Our starting design is an 82-residue minibinder that lays its second and third helices against the target, a putative SegE-like GIY-YIG endonuclease from Enterobacterales. Every structure and outcome we will discuss comes from computation, with nothing measured by experiment.

Here is the target: MIWNIFYPDEFSIDDVYENAAFVYMIQFTNTNEYYFGVKQVYKALKDVSKLTQQTRESNWLEYISSSKSVKERIQAGEPFRKTILWMFPTLQQASNLETALISIFGTHPLNINQAIMTKQRLKKDNGYQFSVLQRIMGDLS

And here is the starting binder: SPASPAEVEREIREIERRFPALAEALGRGGSFDEKRSAFKRFFKEVEELAEALQSEEIEAVARRIAREFYIWLFELERRRAQ

In silico complex, binder last:
């Protein structure tokens, strides 16, 4: 299964390597149920500015989800799409956006996230994450 | 329709020739952002070619090159900051 890019005018797939993590969505195409998650691009790398020749790539290309129920449904053959929503130079930024999206959409009847992380530090970026959230929220509604 | 194996191989050889030359030129000077921008222009060409030829092999080359480039770029930036 190949990753779709939600904003192909903003990103190509190779832009993941400039980033530490991305926020993604899984959508089951027959039911329209959807799930938000975060994936690191590089093993044990939370900030891409610390990328070195020793850094190893994660399994992001083949990755599905940490959710047991999502994995089981996909293994059972349910048709789905996996889509990169946005990419970030730090895991903190990606986690902040994921939590915001789950907080906004998580009680929607078709959302299948089961939990919200309640403690995160915020990374100030002069409103960048705020503008990204507004864009994604509008486009997903 | 997918390109022939011979056409794909020819294009990969050209990409593999062009990328080291670009990296060498970029290594001689320029800011982080200038190097990044030049690479993104080159990489956009490679991605468009992969799509036009419907070639997963060219896509894989593109991903490898992007990873190698960003490892190099961030390593170089850290050395300049020391």
């Amino acid at each position: 299964m190949i990753w779709n890019i939600f904003y192909p005018d903003e990103f190509s797939i190779d832009d993941v390597y400039e980033n530490a993590a991305f926020v993604y969505m899984i959508q089951f195409t027959n039911t329209n149920e959807y799930y938000f998650g975060v994936k690191q691009v590089y093993k044990a790398l939370k900030d891409v500015s610390k990328l070195t020749q020793q850094t190893r790539e994660s399994n992001w290309l083949e990755y599905i989800s940490s959710s047991k129920s999502v994995k089981e449904r996909i293994q059972a053959g349910e048709p789905f799409r996996k889509t990169i929503l946005w990419m970030f130079p730090t895991l903190q930024q990606a986690s902040n956006l994921e939590t915001a999206l789950i907080s906004i959409f998580g009680t929607h009847p078709l959302n299948i996230n089961q939990a919200i992380m309640t403690k995160q530090r915020l990374k100030k970026d002069n409103g960048y994450q705020f503008s990204v959230l507004q864009r994604i929220m509008g486009d997903l509604s | 329709s997918p390109a022939s194996p011979a056409e794909v191989e020819r294009e990969i050889r050209e990409i593999e020739r062009r990328f080291p030359a670009l990296a060498e030129a970029l290594g001689r000077g320029g800011s982080f952002d200038e190097k990044r921008s030049a690479f993104k222009r080159f990489f956009k060409e490679v991605e468009e070619l992969a799509e036009a030829l419907q070639s997963e092999e060219i896509e894989a080359v593109a991903r490898r090159i992007a990873r190698e480039f960003y490892i190099w770029l961030f390593e170089l930036e850290r050395r300049r900051a020391q």

Helix 2 faces an acidic stretch of the target. Its Arg36 and Lys40 form salt bridges there, and its Phe43 rests on target Asp14. On helix 3, Arg63, Arg67 and Tyr70 gather around target Tyr17, while Ala66 sits against target Asp14. Farther along, the binder's Ile71, Phe74 and Arg78 meet a target loop running from Val48 to Gln53. All mutations are in the binder, and each mutant is built on and compared with the best design so far, which we will call the baseline.

We begin with Arg36Asn + Glu47Tyr + Arg67Tyr + Ile71Tyr. In the baseline, Arg36 pairs with target Glu18, Glu47 hydrogen-bonds to target Ser12, Arg67 lies on target Tyr17 and pairs with Glu57, and Ile71 touches the loop. This mutant ranks far worse, and it cannot be placed on the target with confidence. Lost charge pairing and crowding by the tyrosines are both plausible causes, but we cannot separate them.

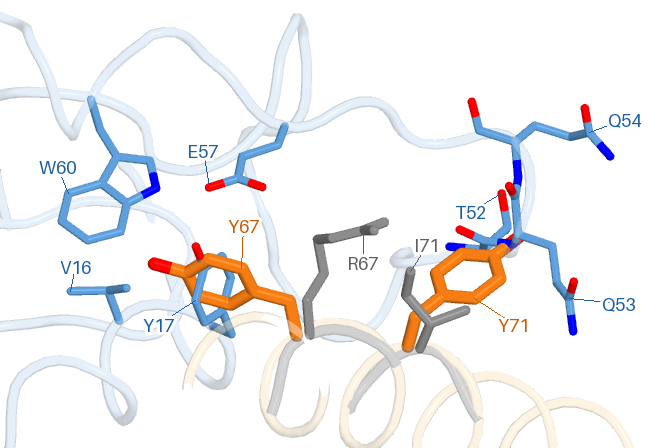
Arg67Tyr and Ile71Tyr are laid onto the earlier pose near target Tyr17, Gln53 and Glu57, with old side chains gray, new ones orange and target residues blue. Each close-up shows one of several predicted models, with close polar atoms joined by dashes; a bond that most other predictions lack is treated as absent in the text.

Now take Ala60Leu, on helix 3, where the alanine has no lasting contact with the target. Predicted binding is improved. The leucine makes no lasting contact either, but other residues adjust: binder Lys40 trades target Glu18 for Ser12 and Asp14, Ala66 reaches target Tyr17, and Glu47 gives up both its bond to target Ser12 and its unfavorable closeness to Asp14. The benefit may therefore come from a small shift in how the binder sits. Ala60Leu joins the baseline.

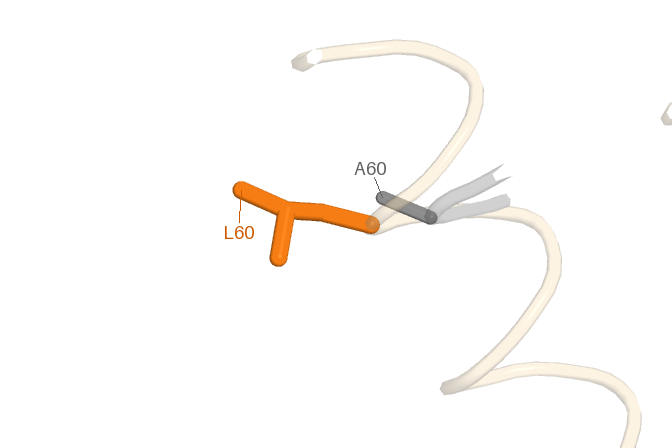
Ala60Leu is shown with no target residue near enough to draw.

Next comes Ala21Glu + Lys40Arg + Phe43Met + Phe74Arg. Ala21 is off the interface, Lys40 engages target Ser12, Asp14 and Asp15, Phe43 covers target Ile13 and Asp14, and Phe74 spans target Glu18 and the loop. The predicted effect is negative. Of those target partners, Arg40 keeps only Asp15, Met43 only Asp14, and Arg74 only Val48 and Leu51. The interface thins in several places, so the cost may be shared.

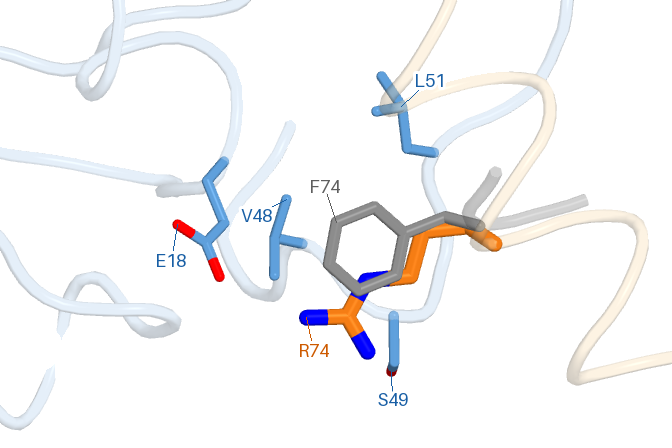
Phe74Arg appears beside target Glu18, Val48, Ser49 and Leu51.

What about Arg63Gln? The arginine lies against target Tyr17 and Leu61. Predicted binding is greatly reduced. Glutamine still touches Tyr17 but misses Leu61, and over on helix 2, both Lys40 and Phe43 let go of target Asp14. Arginine's long hydrocarbon stem probably provides packing that a shorter, polar side chain cannot.

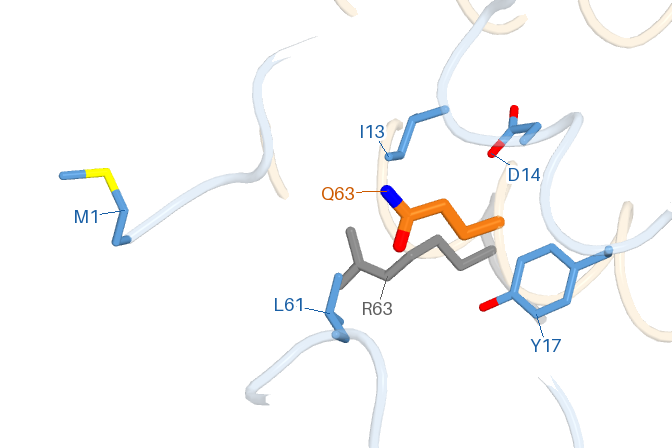
Arg63Gln is drawn with target Ile13, Asp14, Tyr17 and Leu61.

Consider Arg67Ile + Phe74Trp. Arg67 touches target Tyr17 and Tyr42 and forms a salt bridge with Glu57, while Phe74 lies between target Glu18 and the loop. The mutant ranks about the same, so the baseline stays. Ile67 touches the same neighbors without the salt bridge, and Trp74 holds target Val48 and Ser49 while losing Glu18 and Leu51. Unless the two mutations offset each other, packing seems to matter more than charge at position 67.

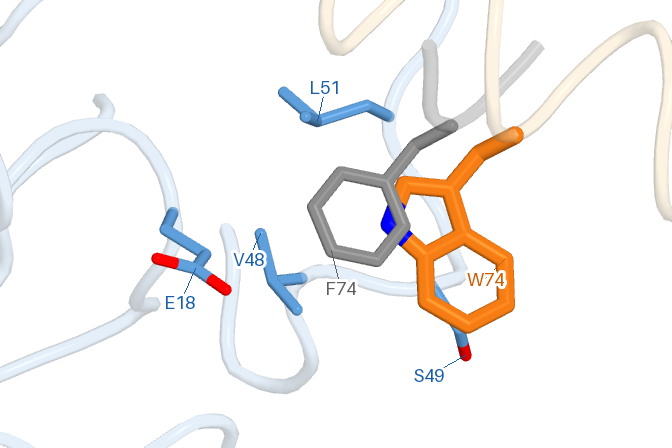
Phe74Trp is shown near target Glu18, Val48, Ser49 and Leu51.

With Ala66Lys, we replace a methyl group that sits against target Asp14 and Tyr17. The predicted effect is strongly negative, and no reliable arrangement of the complex emerges. You might expect lysine to suit a neighboring aspartate, but there is probably too little room for it where the two helices meet.

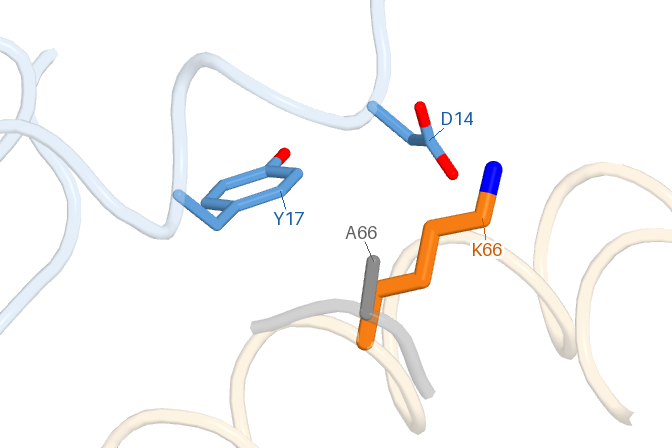
Ala66Lys appears with target Asp14 and Tyr17.

We turn to Phe32Tyr + Lys40Ile + Tyr70Phe + Phe74His. Phe32 just grazes target Glu18, Lys40 bonds to target Ser12, Asp14 and Asp15, Tyr70 rests on target Tyr17 and Glu18, and Phe74 reaches the loop. The combination ranks far worse, and its position on the target is uncertain. Taking lysine's charge away from the aspartates is a natural suspect, though the other mutations could contribute.

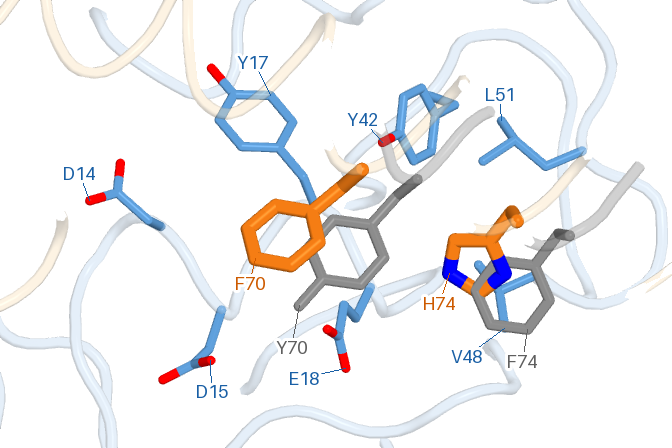
Phe74His and Tyr70Phe are drawn near target Tyr17, Glu18, Val48 and Leu51.

In Phe43Ala + Glu75Arg, we change the ring that covers target Ile13 and Asp14, along with a glutamate that touches target Thr52 and hydrogen-bonds to the backbone of Gln53. Predicted binding is sharply reduced, leaving no dependable structure to inspect. Alanine presumably leaves a gap, and arginine may be unable to replace the backbone bond. Either could explain the result.

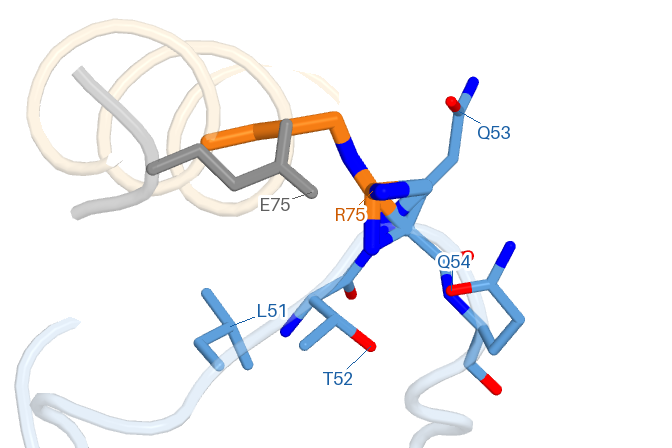
Glu75Arg is shown beside target Leu51, Thr52, Gln53 and Gln54.

Now consider Glu16Arg + Phe32Tyr + Arg63Leu + Phe74Lys. Glu16 is away from the interface, Phe32 brushes target Glu18, Arg63 lies on target Tyr17 and Leu61, and Phe74 contacts target Glu18 and the loop. This mutant ranks better, and all four mutations enter the baseline. The new hydroxyl of Tyr32 hydrogen-bonds to target Glu18, and Leu63 adds target Ile13 to the arginine's partners. Lys74 lies along target Val48 and Leu51, and binder Tyr70 gains a hydrogen bond to target Asp14.

Set beside the glutamine result, this suggests that position 63 needs nonpolar surface more than charge. Still, no single mutation can take the credit. Notice that Phe32Tyr has now appeared in both a far worse mutant and a better one, which shows how little a combination tells us about each member.

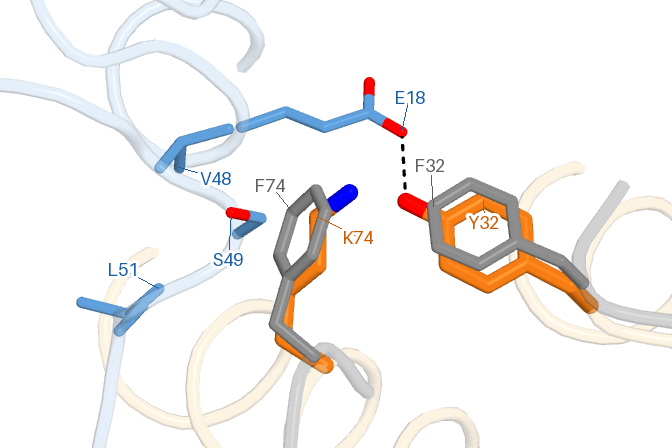
Phe74Lys and Phe32Tyr appear with target Glu18, Val48, Ser49 and Leu51.

Glu59Asp shortens a helix 3 side chain that has no regular partner on the target. Predicted binding is essentially unchanged, and we keep the glutamate. The aspartate only skims target Ile2, as we might expect of a peripheral position where the charge stays the same.

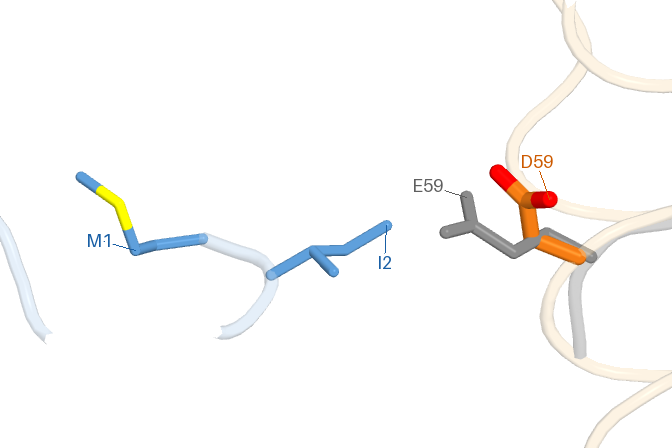
Glu59Asp is drawn near target Met1 and Ile2.

Next is Pro20Ala + Arg36Lys. Pro20 lies in helix 1, off the interface, while Arg36 forms salt bridges with target Asp15 and Glu18. The predicted effect is positive, and both mutations carry forward. Lys36 keeps only the bridge to Glu18, against which binder Tyr32 now packs as well, and Tyr70 loses its hold on target Asp14. These contacts do not readily explain the gain. Ala20 stays clear of the target, though removing a proline might steady its helix.

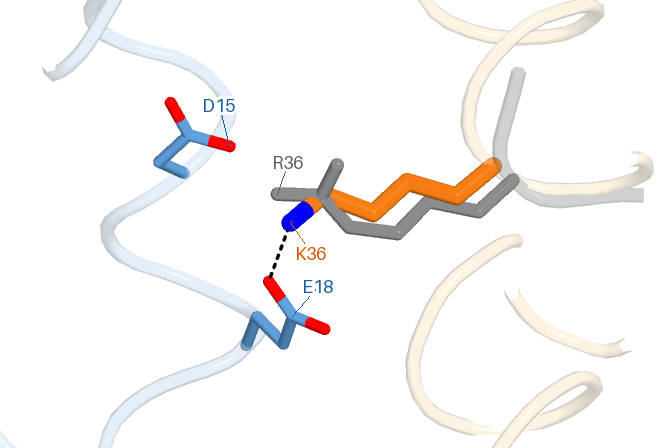
Arg36Lys is shown with target Asp15 and Glu18.

What happens with Glu47Lys + Arg67Ser? Glu47 now makes only glancing contact with target Ile13, and Arg67 lies across target Tyr17 and Glu57. The pair ranks far worse. Lys47 remains marginal, while Ser67 touches Tyr17 and hydrogen-bonds to Glu57. Elsewhere, binder Leu63 loses target Tyr17, Ala66 loses target Asp14, and the binder's Glu56, Glu59 and Leu60 settle on target Ile2. Helix 3 may be tipping away from its central contacts, in response to either mutation.

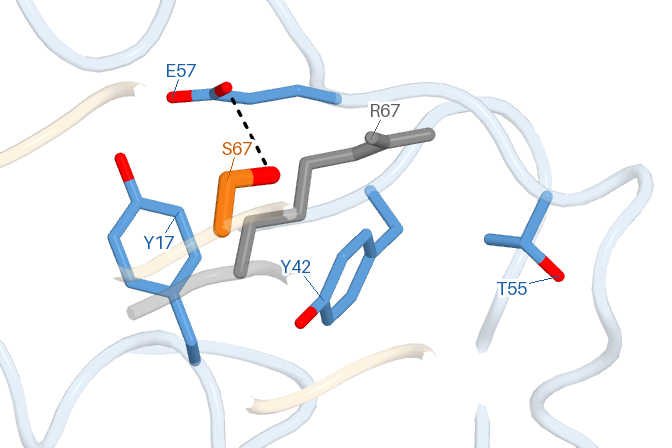
Arg67Ser appears among target Tyr17, Tyr42, Thr55 and Glu57.

Arg67Lys changes only that same arginine over target Tyr17 and Glu57. Here the predicted effect is roughly neutral, and the baseline holds. Lysine keeps both partners, forms a salt bridge with Glu57 and also touches target Tyr42. As with isoleucine, it seems that another side chain with enough hydrocarbon can do the job, and that the salt bridge adds little.

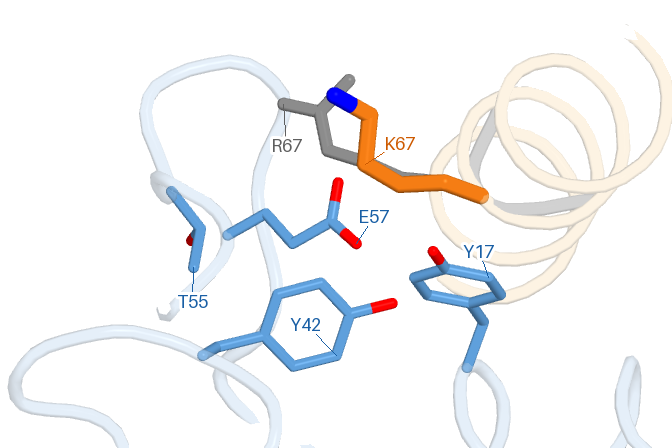
Arg67Lys is drawn with target Tyr17, Tyr42, Thr55 and Glu57.

Ala66Leu puts a larger nonpolar group where alanine meets target Asp14 and Tyr17. Predicted binding is greatly reduced, and the binder no longer finds a well-defined placement. A charged and a hydrophobic replacement have now fared alike, which points to size as the likely limit.

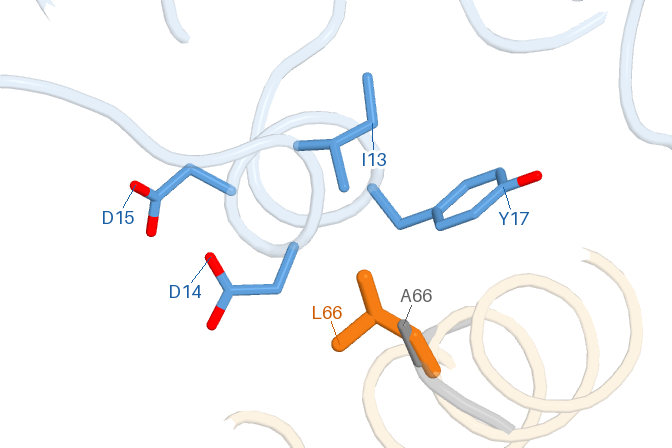
Ala66Leu is shown near target Ile13, Asp14, Asp15 and Tyr17.

Then we have Phe43Asn + Arg67Thr + Tyr70Val + Ile71Ser. Phe43 covers target Ile13 and Asp14, Arg67 and Tyr70 both contact target Tyr17, and Ile71 rests on target Leu51 and Gln53. This one ranks far worse, with no trustworthy model of the complex. Every replacement is smaller, so the binder probably loses packing across much of its face.

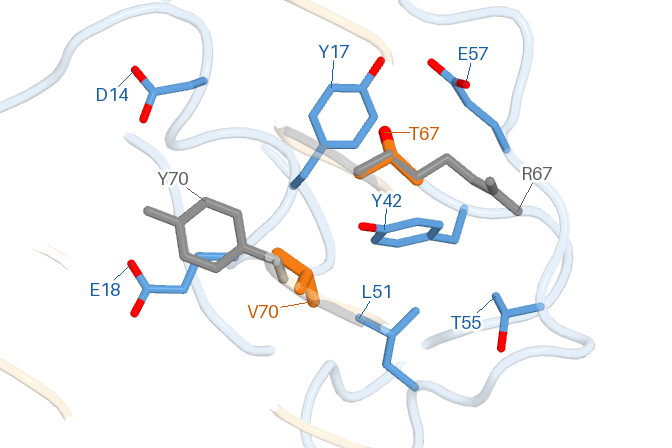
Arg67Thr and Tyr70Val are laid onto the earlier pose near target Tyr17, Glu18, Tyr42 and Glu57.

Ile71Thr alters that contact with target Leu51 and Gln53 on its own. Predicted binding is about unchanged, so isoleucine stays. Threonine keeps both partners and adds target Thr52, while binder Tyr70 regains its bond to target Asp14. Threonine branches near the backbone just as isoleucine does, and that shape may be enough against the loop.

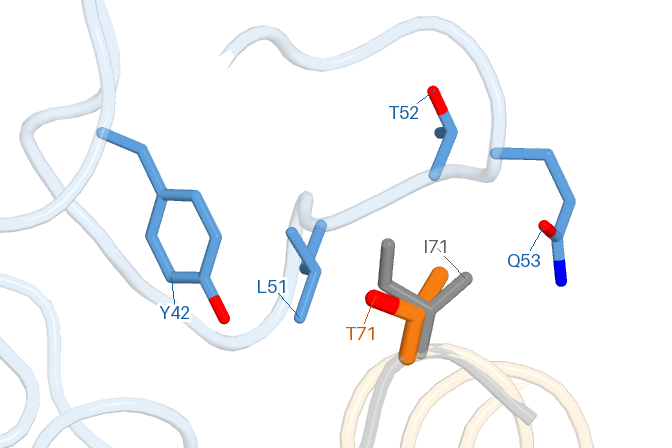
Ile71Thr appears with target Tyr42, Leu51, Thr52 and Gln53.

Now take Lys36Tyr + Lys74Leu. Lys36 pairs with target Glu18, and Lys74 runs along target Val48 and Leu51. The predicted effect is strongly negative. Tyr36 touches Glu18 and hydrogen-bonds to target Asp15 but cannot form the salt bridge, and Leu74 scarcely reaches the target. Less positive charge beside an acidic surface and looser contact with the loop may both play a part.

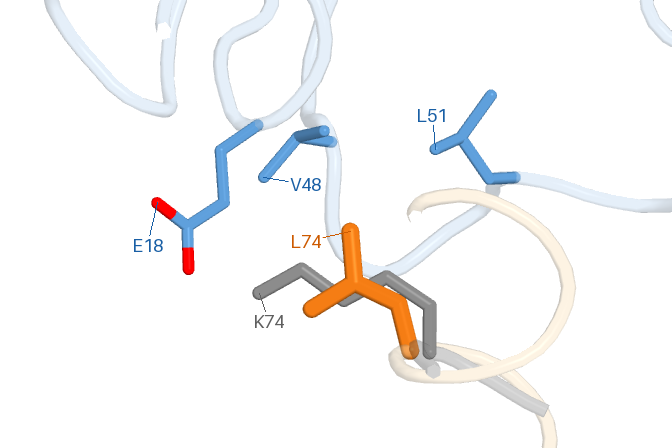
Lys74Leu is drawn beside target Glu18, Val48 and Leu51.

The best design overall therefore carries Glu16Arg + Pro20Ala + Phe32Tyr + Arg36Lys + Ala60Leu + Arg63Leu + Phe74Lys. It ranks far better than the starting design, and its interface is predicted with confidence.

Here is its sequence: SPASPAEVEREIREIRRRFAALAEALGRGGSYDEKKSAFKRFFKEVEELAEALQSEEIELVALRIAREFYIWLKELERRRAQ

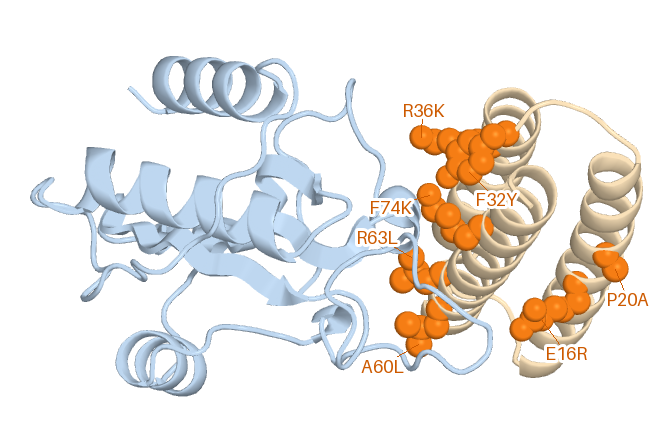
The whole final complex is shown with the target pale blue, the binder pale orange and the side chains that differ from the start as orange spheres.

So what does this target want from a binder? Opposite its acidic Asp14, Asp15 and Glu18, the predictions favor lysines at binder positions 36 and 40, with a tyrosine at 32 to donate a hydrogen bond. Around target Ile13, Tyr17 and Leu61, they favor close packing from the binder's Phe43, Leu63 and Tyr70, a small alanine at 66, and a side chain with ample hydrocarbon at 67. Along the target loop, they favor isoleucine or threonine at binder position 71, and the best design has Lys74 lying on the loop and Arg78 bonding to its backbone. Leucine at binder position 60 appears to help indirectly.

The clearest things to avoid, because single mutations show them, are added bulk at 66 and glutamine at 63. With less certainty, since those mutations came in groups, the predictions also argue against removing the positive charge at 36 or 40, or shrinking the aromatic side chains at 43 and 70.